# Side-chain swaps in a minibinder against acyl-CoA thioester hydrolase

The target was an acyl-CoA thioester hydrolase from Bacillota.

Target sequence: MREIIIEEQDDKEGLESLYVRRANYYETDKMGIIHHSNYIRWFEEARLHYMEEMGWPFTKVEAMGIIIPVLSVDCQYKSMVRYDDIVDIYTKITRFSGVRMTIGYRVLDSETGELRCTGETTHCFLNGDYKPVRMKREYLELYEVFMSHVAVE

Starting binder sequence: GETLYVDLEVPSDDVEEATGIVYLEFTNVKDVEDDDEDYYLLKFEMEVLKAVAKLPDNYEADVTITKEVTYDENGNATRYVFTANINVRKKQ

Computed backbone of the complex, before any changes:
């Protein structure tokens, strides 16, 4: 008989996903500087990676009939990323209510640790009829996974 | 209980500006779970989107949402009222 272990929510600090990627030539302008629009695409890559790490890749969530639209995207550009730079993209869930989710991003130079960009995306959860999903009531396992990954700060 | 009221008409071609309202009241709610307010707000926002989506492509809308919450003696929400005031303008 295995006992159920209930973990406390108070250790949410440090819950971040790391996605490492290279800035590609096709993502740059004429001067070899990454065009700012690519950071939004990098955020998507990073959050999809994070969901995969949780054991809930986006395709699995979609197969359950859940749609996760992006409601807003925020980007704060701090320093330039150049062709062939390697960046570390840290992703964390900063807020999750079962019907909405907020995800934070930090893009750092992999070699120096210099901050390149910070960002935030907000999301909601809808069913196939575009009505809100009550994840805690309807998809408890997924709810608990997302809730367990909510970070402080 | 749920009471929805929508007053947003499609403007005629020569109308430059118009106003509308979306109102949604939820009564007898049992707001003791973490996601209840967010759930009701999202339901309301979907109704606002549905109403605005009927506007022709040459119009844009500004939406201002207000909320009224009623609590019982224990501090639990029992009623939500959401109101969206919609200002419609013809695009340049």
């Amino acid at each position: 008989m295995r006992e159920i272990i209930i973990e406390e929510q108070d250790d949410k600090e440090g819950l971040e996903s790391l996605y490492v990627r290279r800035a590609n030539y096709y993502e740059t302008d004429k001067m070899g500087i990454i065009h700012h629009s690519n950071y939004i695409r990098w955020f998507e890559e990073a959050r999809l990676h994070y969901m995969e790490e949780m054991g809930w890749p986006f395709t699995k969530v979609e197969a359950m009939g859940i749609i996760i639209p992006v409601l807003s995207v925020d980007c704060q550009y701090k320093s330039m990323v150049r062709y062939d730079d390697i960046v570390d993209i840290y992703t964390k869930i900063t807020r999750f209510s079962g019907v909405r989710m907020t995800i934070g991003y930090r893009v750092l130079d992999s070699e120096t640790g210099e901050l390149r960009c910070t960002g935030e995306t907000t999301h909601c959860f809808l069913n196939g009829d575009y009505k809100p999903v009550r994840m805690k009531r309807e998809y408890l396992e997924l709810y608990e996974v997302f809730m367990s990954h909510v970070a402080v700060e | 209980g749920e009471t929805l009221y929508v007053d947003l008409e499609v403007p005629s071609d020569d109308v430059e500006e118009a106003t509308g309202i979306v109102y949604l009241e939820f009564t007898n709610v049992k707001d003791v779970e973490d996601d209840d307010e967010d759930y009701y707000l999202l339901k309301f926002e979907m109704e606002v989107l549905k109403a605005v989506a009927k506007l022709p492509d040459n119009y844009e809308a500004d939406v201002t949402i207000t909320k009224e919450v009623t609590y019982d003696e224990n501090g639990n929400a029992t009623r939500y009222v959401f109101t969206a005031n919609i200002n419609v303008r013809k695009k340049q």

All binding outcomes here were computed from predicted structures, and nothing was measured.

## The first helix and the loop before it

The D36A/M46V mutant was predicted to leave the binder better able to bind the target. On the binder's first helix, Asp36 had formed a salt bridge with target Arg134, which Ala36 only grazed. Binder Met46 had rested against target Leu126, whereas Val46 met Pro132. In the binder's loop, Asp31 gained a salt bridge to target Arg137, and Asp35 gained one to Arg134. These may have outweighed the lost bridge, though neither swap could be credited alone. The mutant became the parent, the design on which further swaps were made.

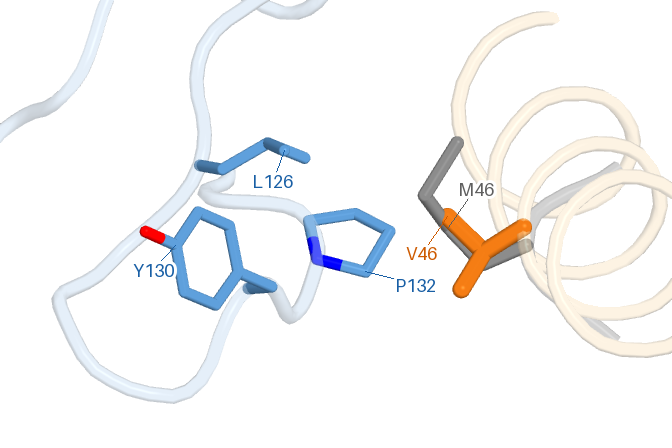
M46V beside target Leu126, Tyr130 and Pro132, with the old side chain gray, the new one orange and target residues blue. These views use one predicted model apiece and draw its polar contacts as dashes; the text goes by what most predictions agree on, which may be fewer bonds.

For D31Y, the computed call was far worse. In the parent's loop, Asp31 paired with target Arg134 and Arg137. With tyrosine there, the binder could not be placed reliably on the target. A bulky neutral ring was probably a poor substitute for a carboxylate near these positive charges, and the swap was dropped.

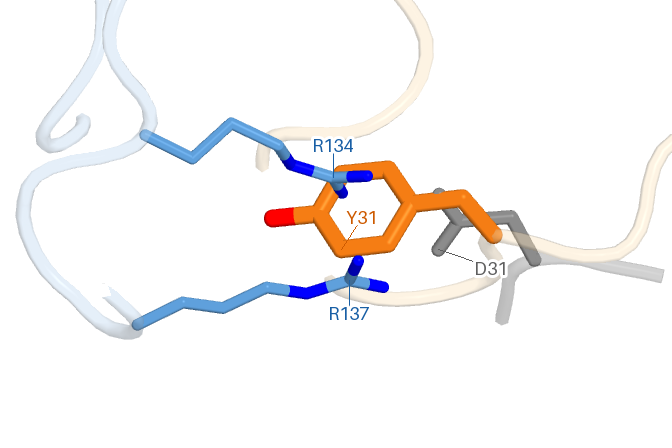
D31Y laid onto the parent's pose, with target Arg134 and Arg137.

The E33L mutant was expected to associate with the target less readily than the parent. Binder Glu33, also in the loop, had only brushed target Arg134 and Arg137, while leucine lay against Arg137. The added contact did not explain the decline, and Glu33 stayed.

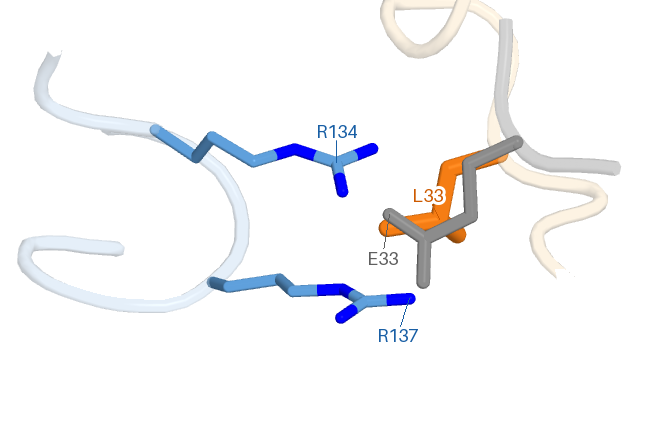
E33L near target Arg134 and Arg137.

Against the target, the modelled D34M/E45Q form performed far worse than the parent. Binder Asp34 in the loop had bridged to target Lys136, and binder Glu45 on the helix to target Arg100. Both swaps removed a negative charge, and no dependable bound arrangement emerged. The loss of either ion pair, or both, could have been responsible. Neither swap was kept.

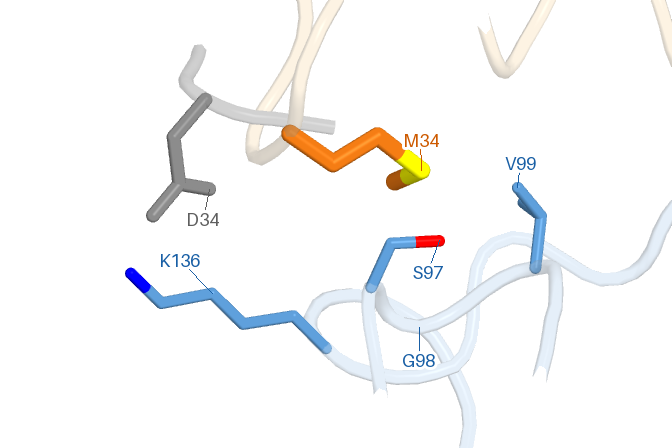
D34M with target Ser97, Gly98, Val99 and Lys136.

## The second strand

The binder was altered by I21V, and its predicted grip stayed about as it was. Neither isoleucine nor valine at this position on the second strand made lasting contact with the target, so removing a methyl group presumably mattered little to the interface. The parent kept Ile21.

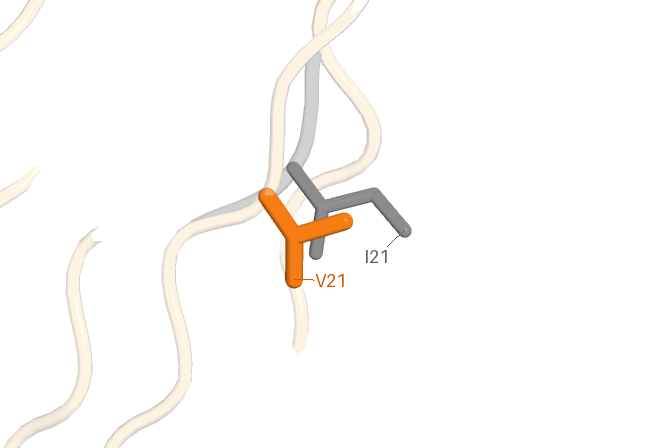
I21V, with no target residue close enough to be drawn.

## The helix face and the neighbouring loop

The E45R mutant was predicted to leave the binder far less able to bind. Binder Glu45 had formed a salt bridge with target Arg100, and with arginine in its place the docking became uncertain. Repulsion between like charges was the likely cause. The parent stood.

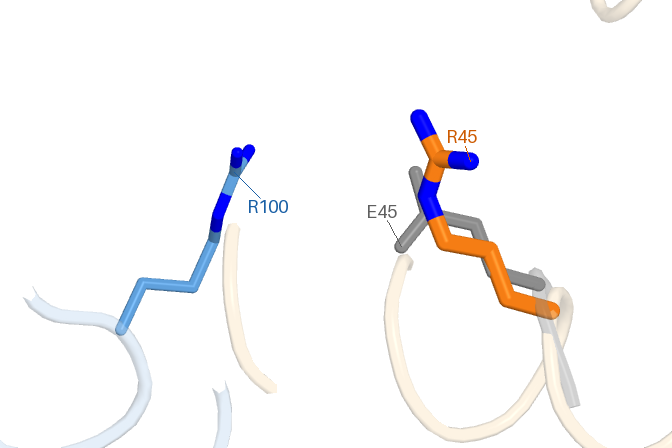
E45R beside target Arg100.

D31W/E33W drew a computed call of far worse. Binder Asp31 had paired with target Arg134 and Arg137, while Glu33 sat at the edge of their reach. The double tryptophan mutant gave no trustworthy complex and was set aside. This agreed with D31Y in suggesting a need for the acid at position 31, although the share due to Trp33 was unknown.

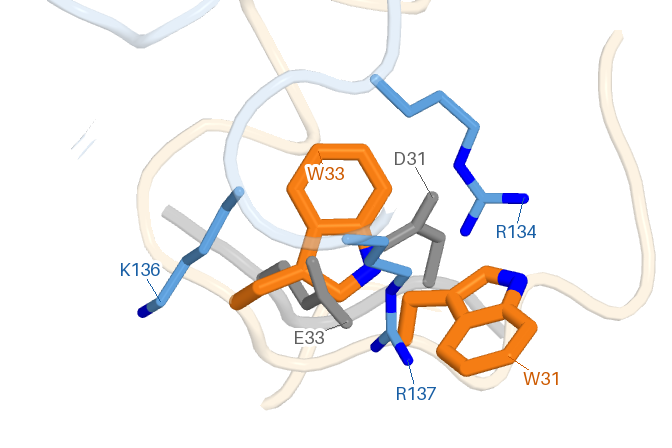
D31W/E33W with target Arg134, Lys136 and Arg137.

With L42A, the binder was expected to associate far more readily than the parent. Leu42, midway along the binding helix, had touched target Val99, Arg100, Cys124 and Pro132, and alanine retained only Pro132. Elsewhere, binder Asp38 gained a salt bridge to target Arg95, Glu45 reached target Leu71, and Val46 reached target Leu126, while Asp31 lost its bridge to target Arg137. Leucine may have propped the helix away from the surface, with the smaller alanine letting its neighbours settle in. This mutant became the parent.

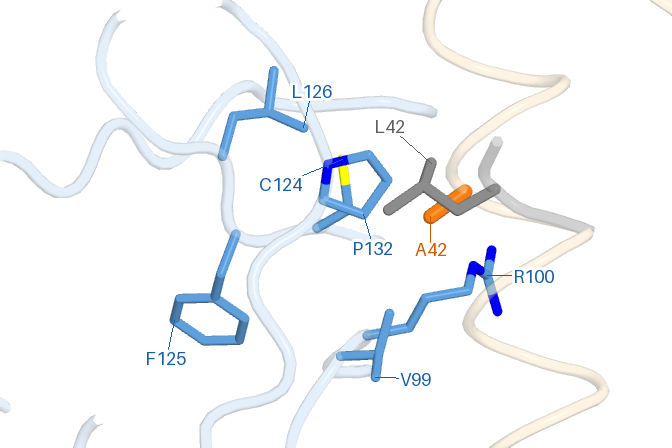
L42A among target Val99, Arg100, Cys124, Phe125, Leu126 and Pro132.

The K43F/E45R form performed far worse than the new parent in prediction. Binder Phe43 leaned on target Pro132 as Lys43 had. Binder Arg45 still touched target Leu71 but lacked the salt bridge to Arg100. Binder Leu41 also lost contact with that arginine, while Tyr39 picked up target Val99. Since E45R alone had been very damaging in the earlier parent, charge reversal was the likelier cause. Both swaps were discarded.

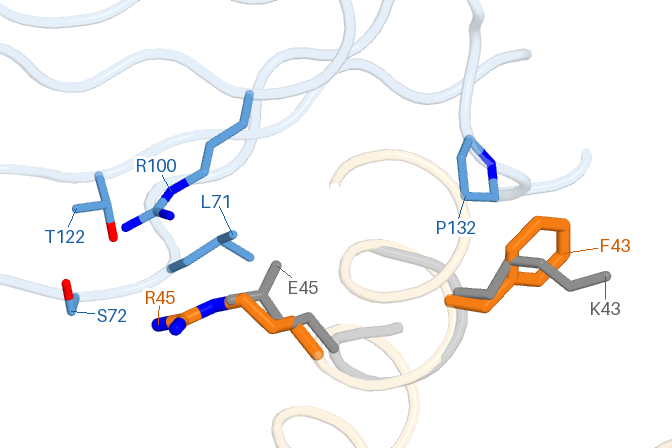
K43F/E45R with target Leu71, Ser72, Arg100, Thr122 and Pro132.

The binder was altered by E45D, and its modelled grip tightened. Aspartate kept the same target partners, lying against Leu71 and pairing with Arg100, so the contacts alone did not explain the gain. A shorter acid may have held the same bridge with less flexibility to give up. E45D was carried into the parent.

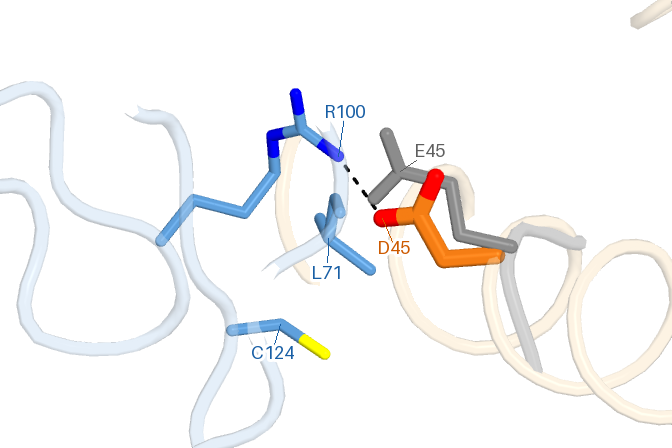
E45D beside target Leu71, Arg100 and Cys124.

The D38W/A42W mutant was predicted to be far less able to bind. Binder Asp38 had made a salt bridge to target Arg95 and a hydrogen bond to Ser97, while nestling against Ser97, Val99 and Arg100. Binder Ala42 had touched target Pro132. With both replaced, no convincing placement was found. Lost polar bonds and crowding under the helix were both plausible causes, and the parent was retained.

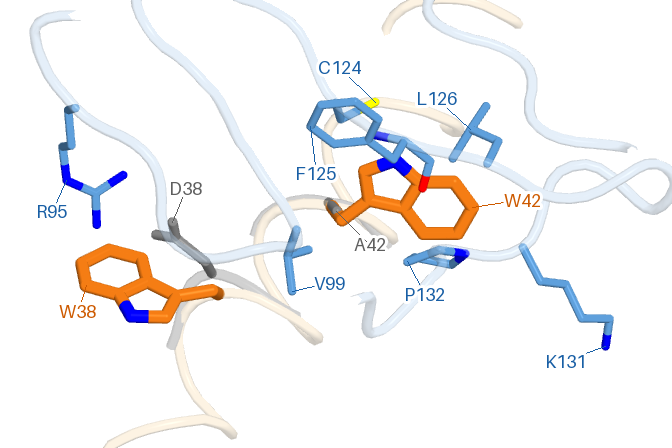
D38W/A42W laid onto the parent's pose, with target residues including Arg95, Val99, Cys124 and Pro132.

## Where the loop meets the helix

For E33M, the computed call was no real difference. Binder Glu33 had skimmed target Arg134 and Arg137, and methionine rested on Arg137, as leucine had in an earlier parent. Neither hydrophobic side chain brought a benefit, and their contacts did not show why only leucine carried a cost. Glu33 remained.

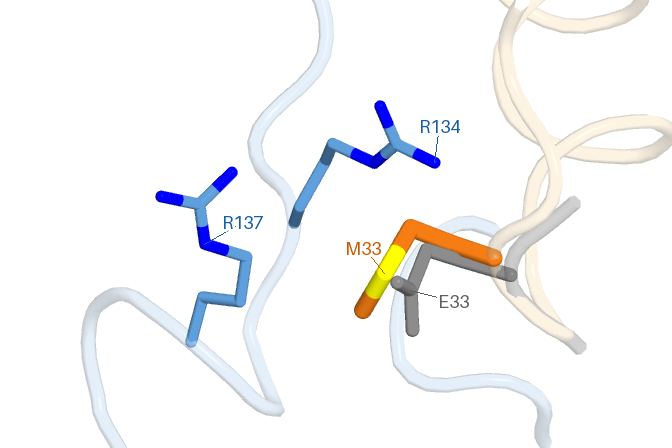
E33M near target Arg134 and Arg137.

The D35W mutant was expected to associate far less readily than the parent. Binder Asp35, at the end of the loop, had touched target Val99 and bridged to Arg134. Tryptophan instead spread across target Arg134, Lys136 and Arg137. Binder Tyr39 gained a hydrogen bond to target Arg134, but Asp31 lost its salt bridge to that arginine, and Asp34 lost its bridge to target Lys136. The large ring seemed to disrupt charge pairing along the loop, and the swap was not kept.

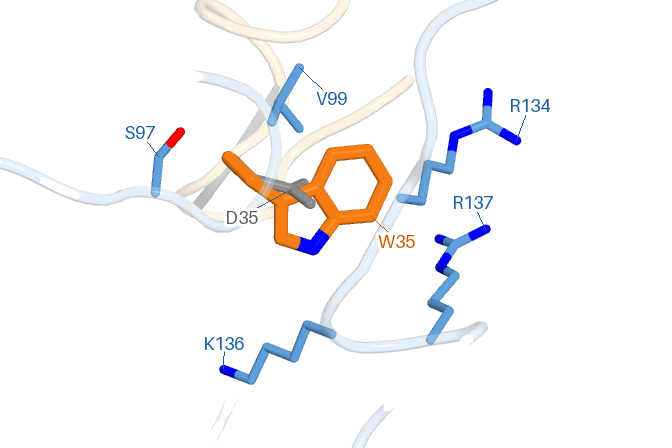
D35W with target Ser97, Val99, Arg134, Lys136 and Arg137.

Altering the binder by A36V left its predicted grip about the same. At this position early in the helix, alanine and valine each made only glancing contact with target Arg134, so the extra bulk apparently had little to act on. The parent kept Ala36.

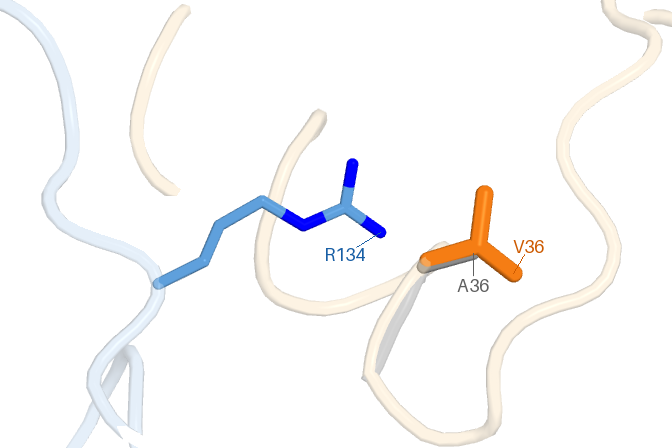
A36V beside target Arg134.

The D35N/D38I mutant was computed to leave the binder far less able to bind. Binder Asp35 had paired with target Arg134, and Asp38 had bonded to target Arg95 and Ser97. The mutant had no reliable binding position. Asparagine preserved size without charge, and isoleucine offered neither charge nor a side-chain hydrogen bond, so either could have contributed. Neither was carried forward.

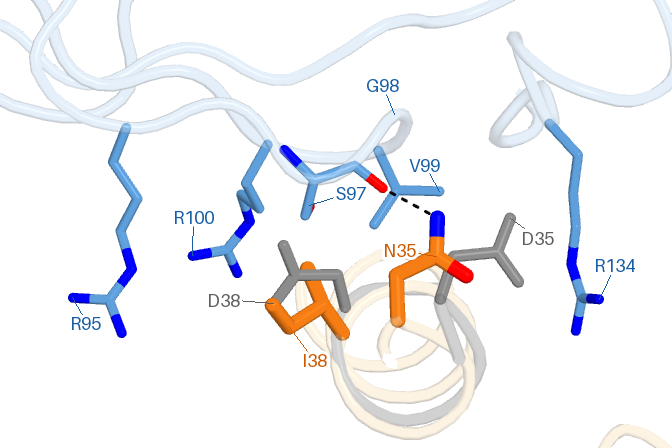
D35N/D38I with target Arg95, Ser97, Gly98, Val99, Arg100 and Arg134.

## The whole interface

The best design overall was D36A/L42A/E45D/M46V, predicted to bind far better than the start, with a confidently modelled interface.

Final binder sequence: GETLYVDLEVPSDDVEEATGIVYLEFTNVKDVEDDAEDYYLAKFDVEVLKAVAKLPDNYEADVTITKEVTYDENGNATRYVFTANINVRKKQ

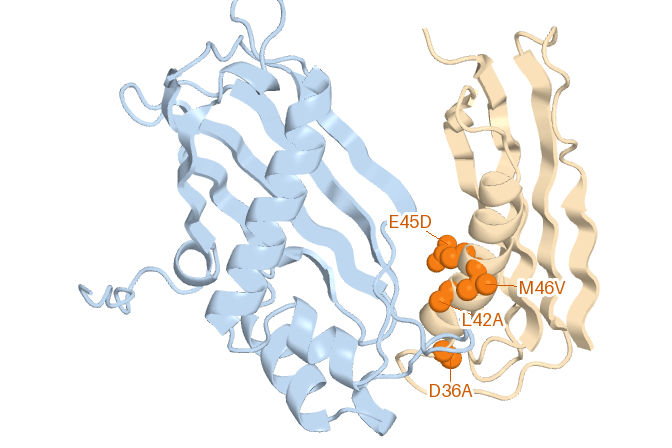
The final complex, with the target pale blue, the binder pale orange and side chains that differ from the start as orange spheres.

The predictions favored acidic binder side chains facing the target's basic residues. In the loop, Asp31 and Asp35 paired with target Arg134, and Asp34 with target Lys136. On the helix, Asp38 engaged target Arg95 and Ser97, and position 45 paired with target Arg100, with aspartate preferred over glutamate.

They also favored a small side chain at binder position 42, where alanine joined Tyr39 and Lys43 around target Pro132. Binder Val46 met target Leu126, Leu41 met target Arg100, and Leu49 met target Pro69 and Leu71, though Tyr39 and these leucines were never varied. Binder positions 21 and 36 tolerated valine, and hydrophobic swaps at 33 offered no gain.

The changes to avoid, by these predictions, were a positive charge at 45, aromatic rings at 31 or 35, a return to bulk at 42, and paired swaps that stripped away the bridging acids.